# Changing a nanobody's interface with a LysR family regulator

The target is a LysR family transcriptional regulator from Pseudomonas viridiflava, and the sequence used here may cover only one domain.

Target sequence: MINHPQHKKYFAMRRLNLNHLHTFSLVIAHGSFSAAAERLHLTQPAVSLQVRQLEDQLNLRLIERVGKRLKPTSAGGALLQHISRTAAVVEDTLL

The binder is a 119-residue nanobody (VHH), numbered sequentially along the chain rather than by an antibody scheme.

Starting design: EVQLVESGGGLVQPGGSLRLSCAASGFPFEYFRMSWVRQAPGKGLEWVSYIMPKGDKTNYADSVKGRFTISRDNSKNTLYLQMNSLRAEDTASYYCARLEFFFLSFDVWGQGTLVTVSS

A model of the two together, with the target as the first chain:
């Protein structure tokens, strides 16, 4: 019943990937996937894949394109707010 | 282009007050934490304050608590610093800065505005 490989797979599927969250935040911060890729020293396809994997894990669309502009969806905006609150808690410990 | 432009610095007597402004453009301002950082002449950078994206939480360095108030108006894409009870040690160039989401680091800076507190 409790198999180590199945437990690991289930646990990994429920874990948020902080690198993917960071990549999402940089796409919004720099206004494009290519600009975020340059900042991360990754290819644009790699950045796009990381964001898509995050969206699939959450079952939410996080970024929308309005004309040539990228903006967060309402779910993406809420996620950014939570990222900021979490970062502030950690950073306040260091101050 | 992402820009931060500070204004409101000047010469003021000890005990006086100033209000600094920072106009932001080129990014979705309402999603970012924002900060004030200062640099006294010949000294290193000193973090002063930050404010959460919605403005609902703030934090201050001990050296300015109770005297300085950070605020923001997301409808105007503007960050503010109200400085009261100014002291000579508050003399510095004051910079508006955008915080990265995950790191104790600033990825966009303004040009700074000079505040001089002297008798």
């Amino acid at each position: 019943m409790i198999n180590h490989p199945q437990h690991k797979k289930y646990f990994a599927m429920r874990r948020l990937n902080l690198n993917h969250l960071h990549t999402f935040s940089l796409v919004i911060a720099h206004g494009s996937f290519s600009a975020a890729a340059e900042r991360l020293h990754l290819t644009q396809p790699a950045v796009s894949l990381q964001v898509r994997q995050l969206e699939d894990q959450l079952n939410l669309r996080l970024i929308e394109r309005v004309g040539k502009r990228l903006k967060p969806t309402s779910a993406g905006g809420a996620l950014l707010q939570h990222i900021s609150r979490t970062a502030a808690v950690v950073e306040d410990t260091l101050l | 282009e992402v820009q931060l432009v500070e204004s409101g610095g000047g010469l003021v007597q000890p005990g006086g007050s100033l209000r600094l402004s920072c106009a932001a453009s080129g990014f979705p301002f309402e999603y970012f934490r924002m900060s004030w950082v200062r640099q006294a002449p010949g000294k290193g950078l000193e973090w002063v304050s930050y404010i959460m994206p919605k403005g609902d939480k703030t934090n201050y360095a001990d050296s300015v608590k109770g005297r300085f108030t950070i605020s923001r108006d997301n409808s105007k894409n503007t960050l503010y610093l109200q400085m009261n009870s100014l002291r000579a040690e508050d003399t510095a160039s004051y910079y508006c800065a955008r915080l990265e989401f995950f790191f104790l680091s600033f990825d966009v800076w303004g040009q700074g505005t000079l505040v001089t507190v002297s008798s």

The site is mostly helical and draws on two stretches of the target, Leu18 to Arg39 and Pro72 to Leu95. All structures and binding effects described here are predictions, and none has been measured. Each step changes the template, meaning the best design so far, and is compared with it.

## The binder's loops across the site

Step 1 evaluates Asn59→Thr with Phe101→Ser, and the predicted effect on binding is favorable. In CDR3, Phe101 packs against the target's Ser25, Leu80 and Ile83, whereas the small serine hydrogen-bonds to His22 and Ser25. The binder's Phe102 also gains contact with target Ala87. In CDR2, Thr59 gives up asparagine's hydrogen bond to target Asp92 and only grazes Asp92 and Leu95. A polar side chain may suit position 101, but neither change is isolated. Both enter the template.

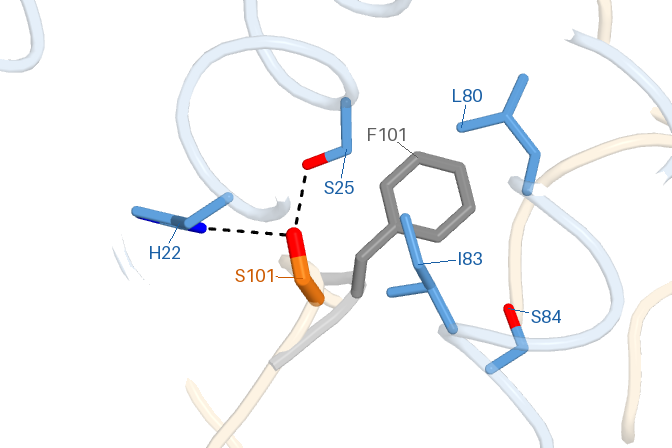
Phe101→Ser near target His22, Ser25, Leu80 and Ile83, with the old side chain gray, the new one orange and target residues blue. The close-ups each come from a single predicted structure, whose polar contacts are dashed; a bond that most other predictions lack is treated as absent in the text.

In step 2, Phe32→Tyr with Arg33→Met greatly weakens the predicted association relative to the template. These CDR1 positions normally reach both stretches of the target: Phe32 rests on Ile28 and Ala29, while Arg33 lies against Ser84 and forms a salt bridge with Glu91. Methionine cannot supply that charge, and tyrosine brings a hydroxyl to a nonpolar patch. The variant has no reliable modelled placement, so either explanation is tentative.

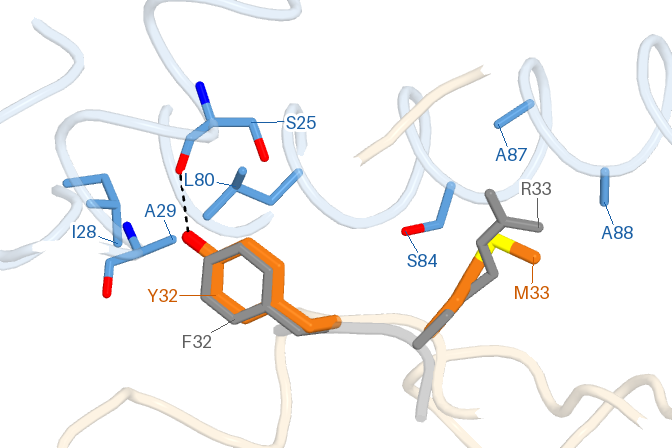
Phe32→Tyr and Arg33→Met near target Ile28, Ala29, Ser84 and Ala87.

The step 3 variant, Tyr31→Ser with Phe103→Asn, is a weaker predicted binder than the template. The Tyr31 ring spans target Pro72, Gly77 and Leu80; serine reaches only Leu80, although the binder's Pro28 picks up Pro72. Asn103 loses the backbone hydrogen bond to target Glu91. The binder's Trp47 and Tyr50 also lose contacts with target Leu95, Ala88 and Asp92, suggesting a wider loosening.

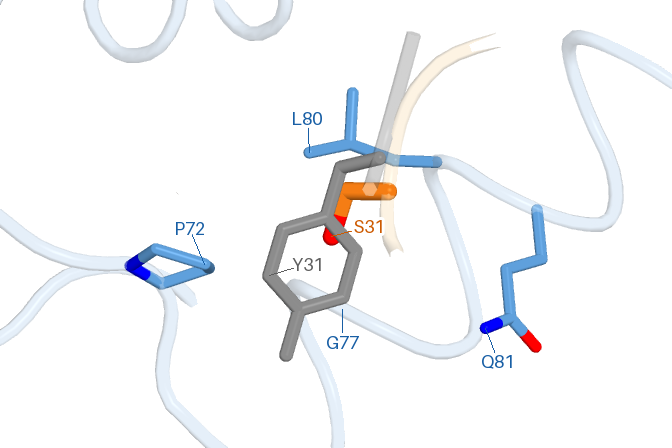
Tyr31→Ser near target Pro72, Gly77 and Leu80.

Step 4 evaluates Phe32→Trp with Lys57→Tyr, and the computed call is unfavorable. The larger ring at 32 keeps target Ala29 but trades Ile28 for Ser25. In CDR2, neutral Tyr57 only brushes target Asp92, where lysine makes a salt bridge. Packing of the binder's Trp47 on target Leu95 and Arg98 on target Ala29 also disappears. Ring fit, lost charge or both could be responsible.

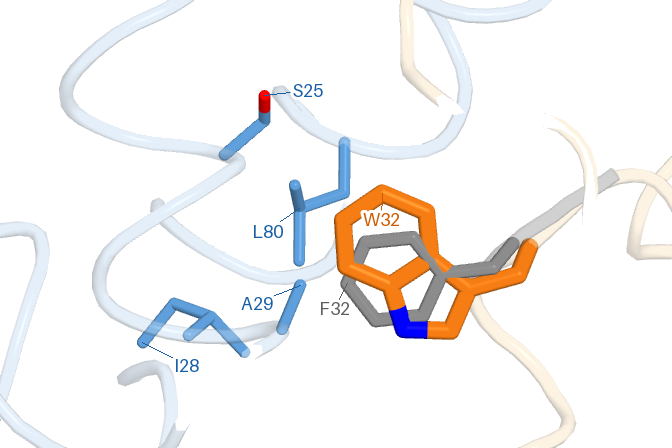
Phe32→Trp near target Ser25, Ile28 and Ala29.

In step 5, Tyr31→Ile with Phe102→Val is predicted to weaken the association. Isoleucine scarcely reaches target Ile28 and Leu80, abandoning tyrosine's broad contact. Phe102 bridges target Leu18, His22, Ile83 and Ala87, of which valine keeps only Ala87. The binder's Glu100 gains contacts with target His30 and Arg39, while its Phe32 loses Ile28. Both replacements are hydrophobic, so lost size and shape are the likelier problem.

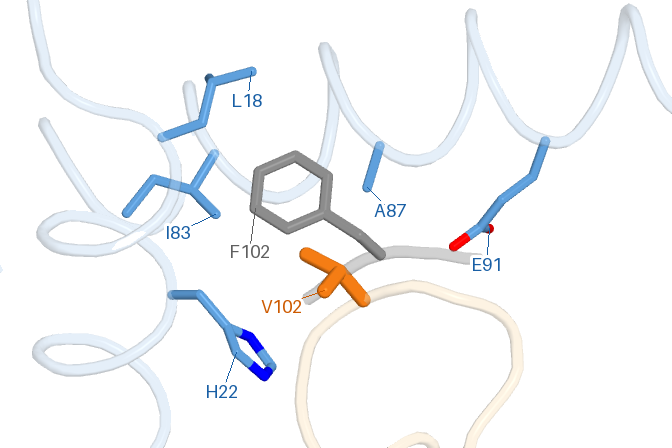
Phe102→Val near target Leu18, His22, Ile83 and Ala87.

The step 6 variant, Phe32→Met with Phe103→His, is expected to bind more weakly than the template. Methionine still meets target Ile28 and Ala29, and histidine keeps the backbone hydrogen bond to target Glu91. The only loss is between the binder's Met52 and target Ala88, so the contacts explain little here.

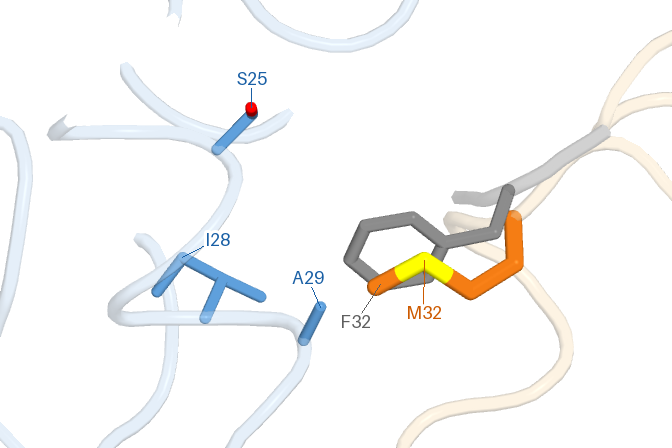
Phe32→Met near target Ser25, Ile28 and Ala29.

## CDR3 and CDR1 at the target's helices

Step 7 evaluates Phe102→Thr alone, and the prediction is unfavorable. The ring's packing against target Leu18, His22, Ile83 and Ala87 gives way to glancing contact with His22, Ala87 and Glu91. Like valine, threonine is short and branched, and it probably leaves this largely nonpolar space unfilled. This time the loss belongs to position 102 alone.

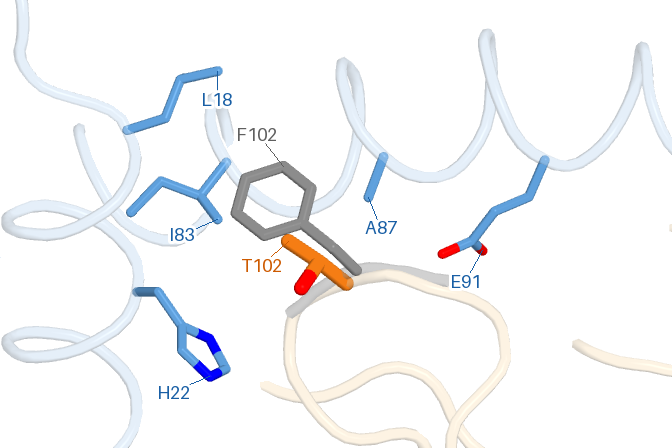
Phe102→Thr near target Leu18, His22, Ile83 and Ala87.

In step 8, Phe32→Asn with Arg98→Lys sharply weakens the modelled association. In the template both residues lie against target Ala29, with Phe32 also covering Ile28 and Arg98 hydrogen-bonding to the Ala29 backbone. Asparagine removes the nonpolar ring, and lysine keeps the charge but has less reach and fewer hydrogen-bond donors. Disturbing both may unseat this edge, though the model is too uncertain to show new contacts.

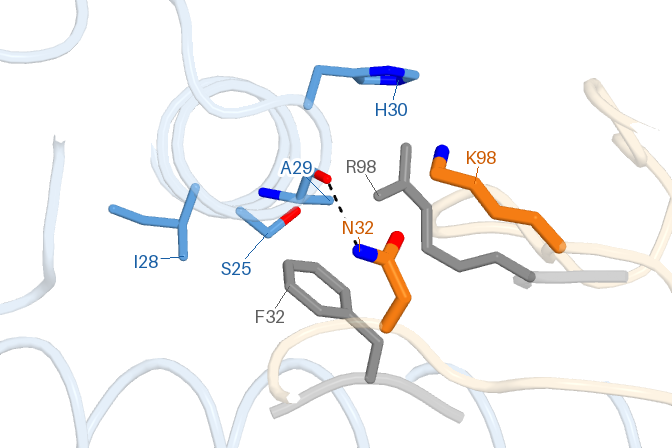
Phe32→Asn and Arg98→Lys near target Ile28, Ala29 and His30.

The Arg33→Leu variant of step 9 is a weaker predicted binder than the template. Leucine loses the salt bridge to target Glu91 and merely skims Ser84 and Ala88. The binder's Glu100 gains hydrogen bonds to target Ser25 and His30, but its Ser101 loses the bond to Ser25 and Met52 leaves target Ala88. Arginine's length and charge appear to matter, which also fits the methionine variant.

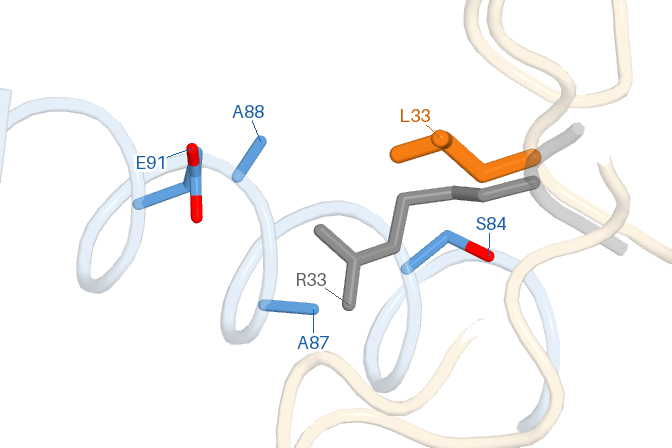
Arg33→Leu near target Ser84, Ala88 and Glu91.

Step 10 evaluates Ser101→Phe with Leu104→Ala, and the computed call is neutral. The restored ring exchanges hydrogen bonds to target His22 and Ser25 for packing on Ser25 and Leu80. Ala104 keeps its backbone bond and packing with target Glu91 but loses Leu95. The binder's Trp47 also leaves Leu95, and Phe102 leaves target Ala87. Serine at 101 therefore seems dispensable in this combination, but with no predicted gain the template stays.

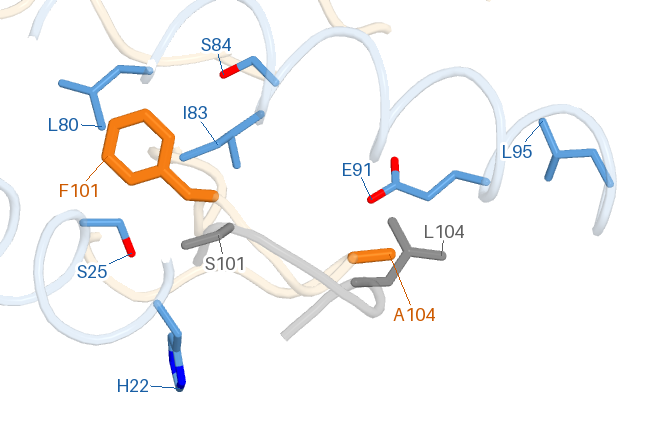
Ser101→Phe and Leu104→Ala near target His22, Ser25, Leu80, Glu91 and Leu95.

In step 11, Glu100→Leu leaves the predicted association about unchanged. Glutamate lies against target His22 and Leu26 and forms a salt bridge with Arg39. Leucine keeps only His22, and the binder's Ser101 loses its bond to target Ser25. The salt bridge apparently contributes little overall, perhaps because pairing charges barely repays the cost of removing their water. Glu100 stays for now.

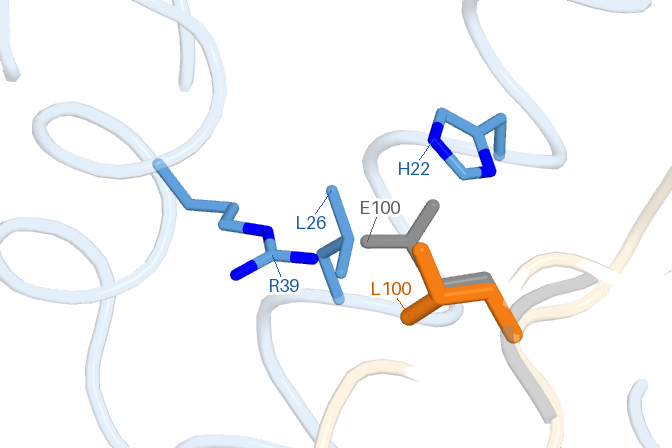
Glu100→Leu near target His22, Leu26 and Arg39.

## CDR2 and the neighboring loops

The Lys54→Arg variant of step 12 is essentially no different from the template in predicted binding. Both long, positive side chains rest against target Gln81, and arginine finds no additional partner. Lysine is retained.

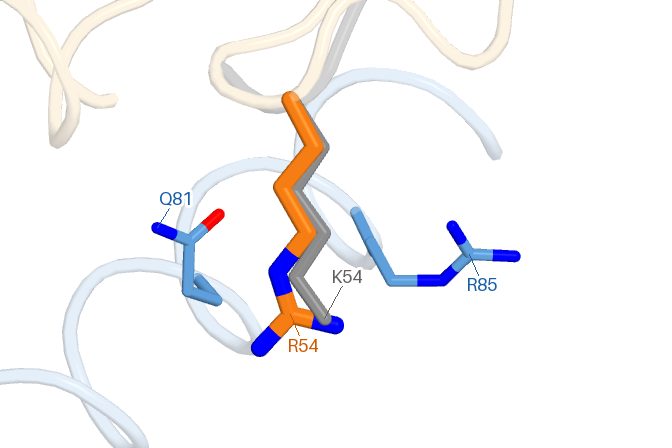
Lys54→Arg near target Gln81 and Arg85.

Step 13 evaluates Arg98→Gln with Phe103→Ile, and the predicted effect is unfavorable. The shorter glutamine loses arginine's packing and hydrogen bond at target Ala29, while Ile103 preserves the backbone bond to target Glu91. The binder's Asp107 gains a salt bridge to target Arg39 and Phe32 gains Leu80, but Arg33 loses target Ser84. The contacts point toward position 98, without isolating it.

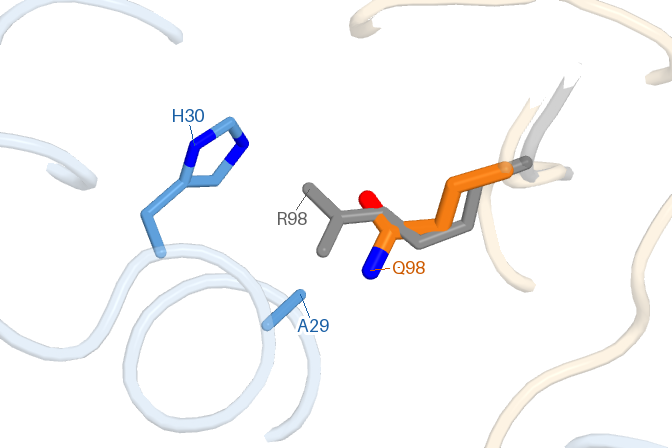
Arg98→Gln near target Ala29 and His30.

In step 14, Asp56→Ser with Phe102→Leu greatly weakens the predicted association, and no trustworthy arrangement of the complex emerges. Asp56 only grazes target Arg85 in this template, whereas Phe102 packs against Leu18, His22, Ile83 and Ala87. Losing the ring is a plausible cause, in line with valine and threonine, but the lost negative charge may contribute.

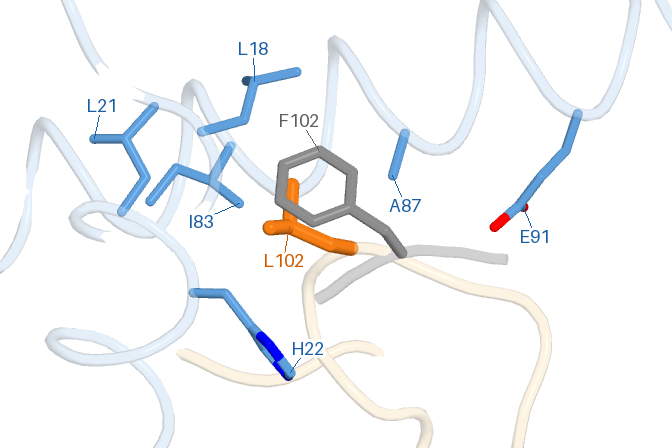
Phe102→Leu near target Leu18, Leu21, His22, Ile83 and Ala87.

The Glu100→Val variant of step 15 is a stronger predicted binder than the template. Valine gives up the salt bridge to target Arg39 and contact with His22, keeps Leu26 and adds Ser25. The gain comes even though the binder's Ser101 loses its bond to Ser25 and Phe102 leaves His22. Since leucine was neutral, hydrophobicity alone seems insufficient; valine's compact, branched shape probably fits better here. Val100 joins the template.

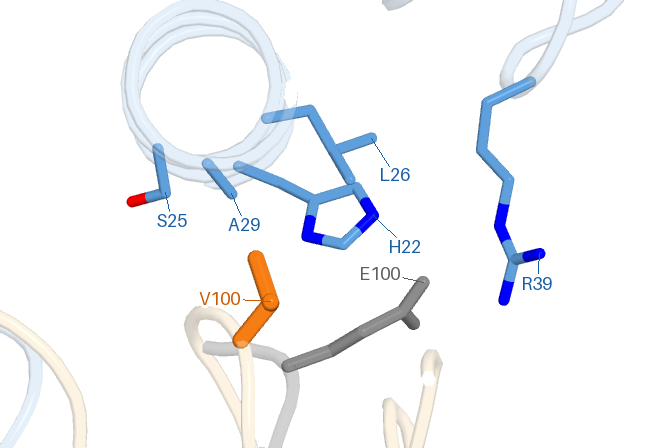
Glu100→Val near target His22, Ser25, Leu26 and Arg39.

Step 16 evaluates Tyr50→Phe with Asp56→Asn, and the computed call is unfavorable. In the updated template, Tyr50 packs against target Ala88 and hydrogen-bonds to Asp92, while Asp56 forms a salt bridge with Arg85. Neither replacement holds a stable contact. Both roughly preserve shape, which suggests that the hydroxyl, the charge or both are needed.

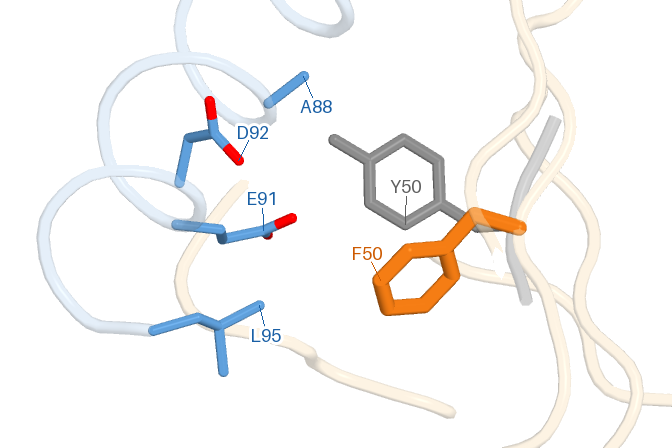
Tyr50→Phe near target Ala88, Glu91 and Asp92.

In step 17, Lys57→Arg does not appreciably alter the predicted association. Lysine's salt bridge to target Asp92 is replaced by faint contact with Ala88 and Val89. That bridge thus looks dispensable, so its loss alone is a doubtful explanation for step 4. The template keeps lysine.

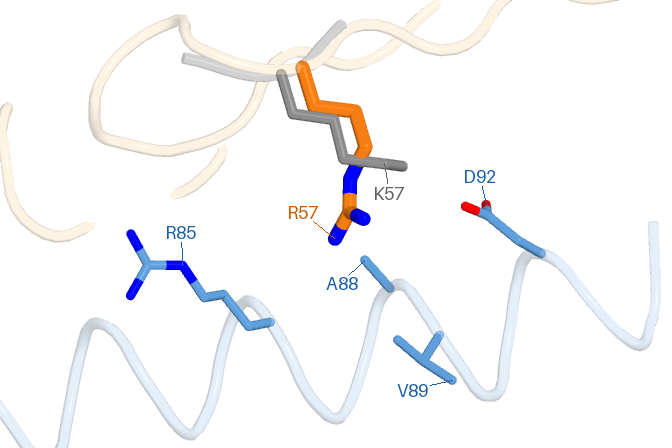
Lys57→Arg near target Ala88, Val89 and Asp92.

The step 18 variant, Tyr31→Arg with Leu104→Ser, is a much weaker predicted binder than the template. Arginine keeps target Leu80 but loses Pro72 and Gly77. Position 104 swaps one marginal contact, with target Glu91, for another with His22. As with serine and isoleucine at 31, the missing flat ring is a likely factor, although the contacts hardly account for so large a drop.

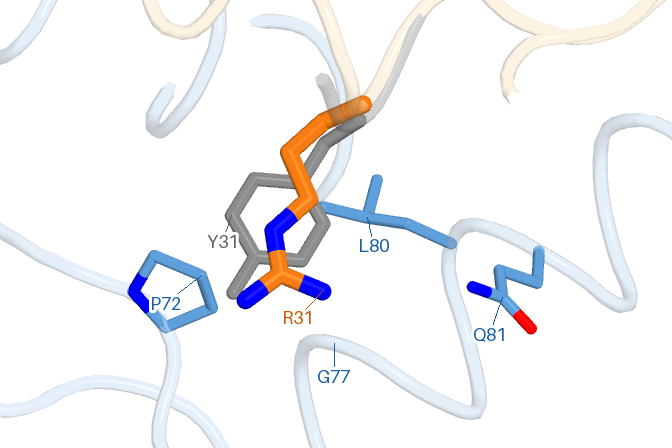
Tyr31→Arg near target Pro72, Gly77 and Leu80.

Step 19 evaluates Met52→Leu with Phe103→Gly, and the predicted effect is favorable. Leucine keeps methionine's contact with target Arg85 but drops Ser84. Glycine preserves the backbone hydrogen bond to target Glu91, which needs no side chain. No new contact explains the gain. Glycine may let CDR3 settle more comfortably, or leucine may fit better, but their effects cannot be separated. Both are carried forward.

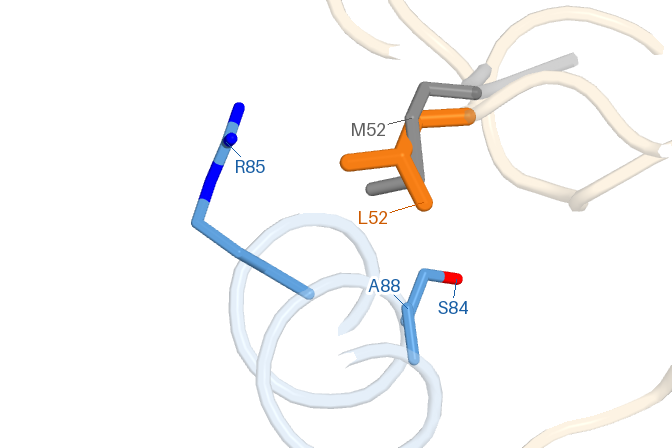
Met52→Leu near target Ser84, Arg85 and Ala88.

## The whole interface

The best design overall is that of step 19, carrying Met52→Leu, Asn59→Thr, Glu100→Val, Phe101→Ser and Phe103→Gly. It is predicted to bind far better than the starting design, and its interface is modelled with confidence.

Final design: EVQLVESGGGLVQPGGSLRLSCAASGFPFEYFRMSWVRQAPGKGLEWVSYILPKGDKTTYADSVKGRFTISRDNSKNTLYLQMNSLRAEDTASYYCARLVSFGLSFDVWGQGTLVTVSS

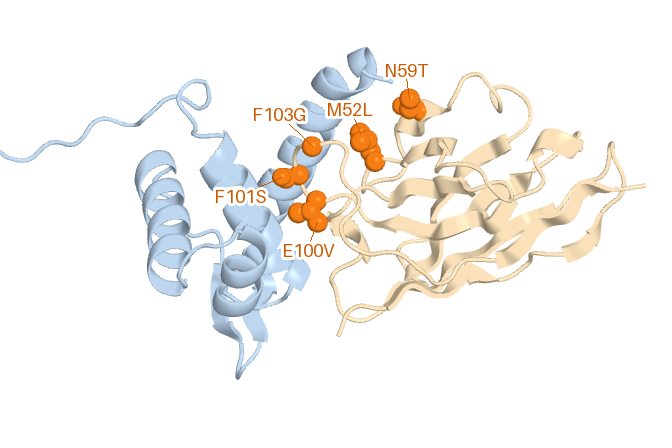
The whole final complex, with the target pale blue, the binder pale orange and side chains that differ from the start shown as orange spheres.

The predictions favor a binder that joins the target's two stretches with a large aromatic residue and a long positive one. In the final model, Phe102 packs against target Leu18, Leu21, Ile83, Thr86 and Ala87, while Arg33 lies along Ser84 and Ala87 and pairs with Glu91. Single changes support both. They also favor compact, nonpolar valine at 100, against target Ser25, Leu26 and Ala29, over glutamate or leucine.

Paired changes give less direct support for keeping Tyr31 over target Pro72, Gly77 and Leu80, Phe32 on target Ile28 and Ala29, and Arg98 at the Ala29 backbone. The same holds for the Tyr50 hydroxyl at target Asp92 and the Asp56 charge at target Arg85. Positions 54 and 57 accept lysine or arginine, position 101 can be small and polar, and position 103 can meet target Glu91 through its backbone alone.

The predictions argue against shrinking Phe102, replacing the CDR1 rings, or stripping the charges and hydrogen-bonding groups at 33, 50, 56 and 98. They give little reason to protect a salt bridge for its own sake, since those from position 100 to target Arg39 and from position 57 to target Asp92 can each be lost without a predicted penalty.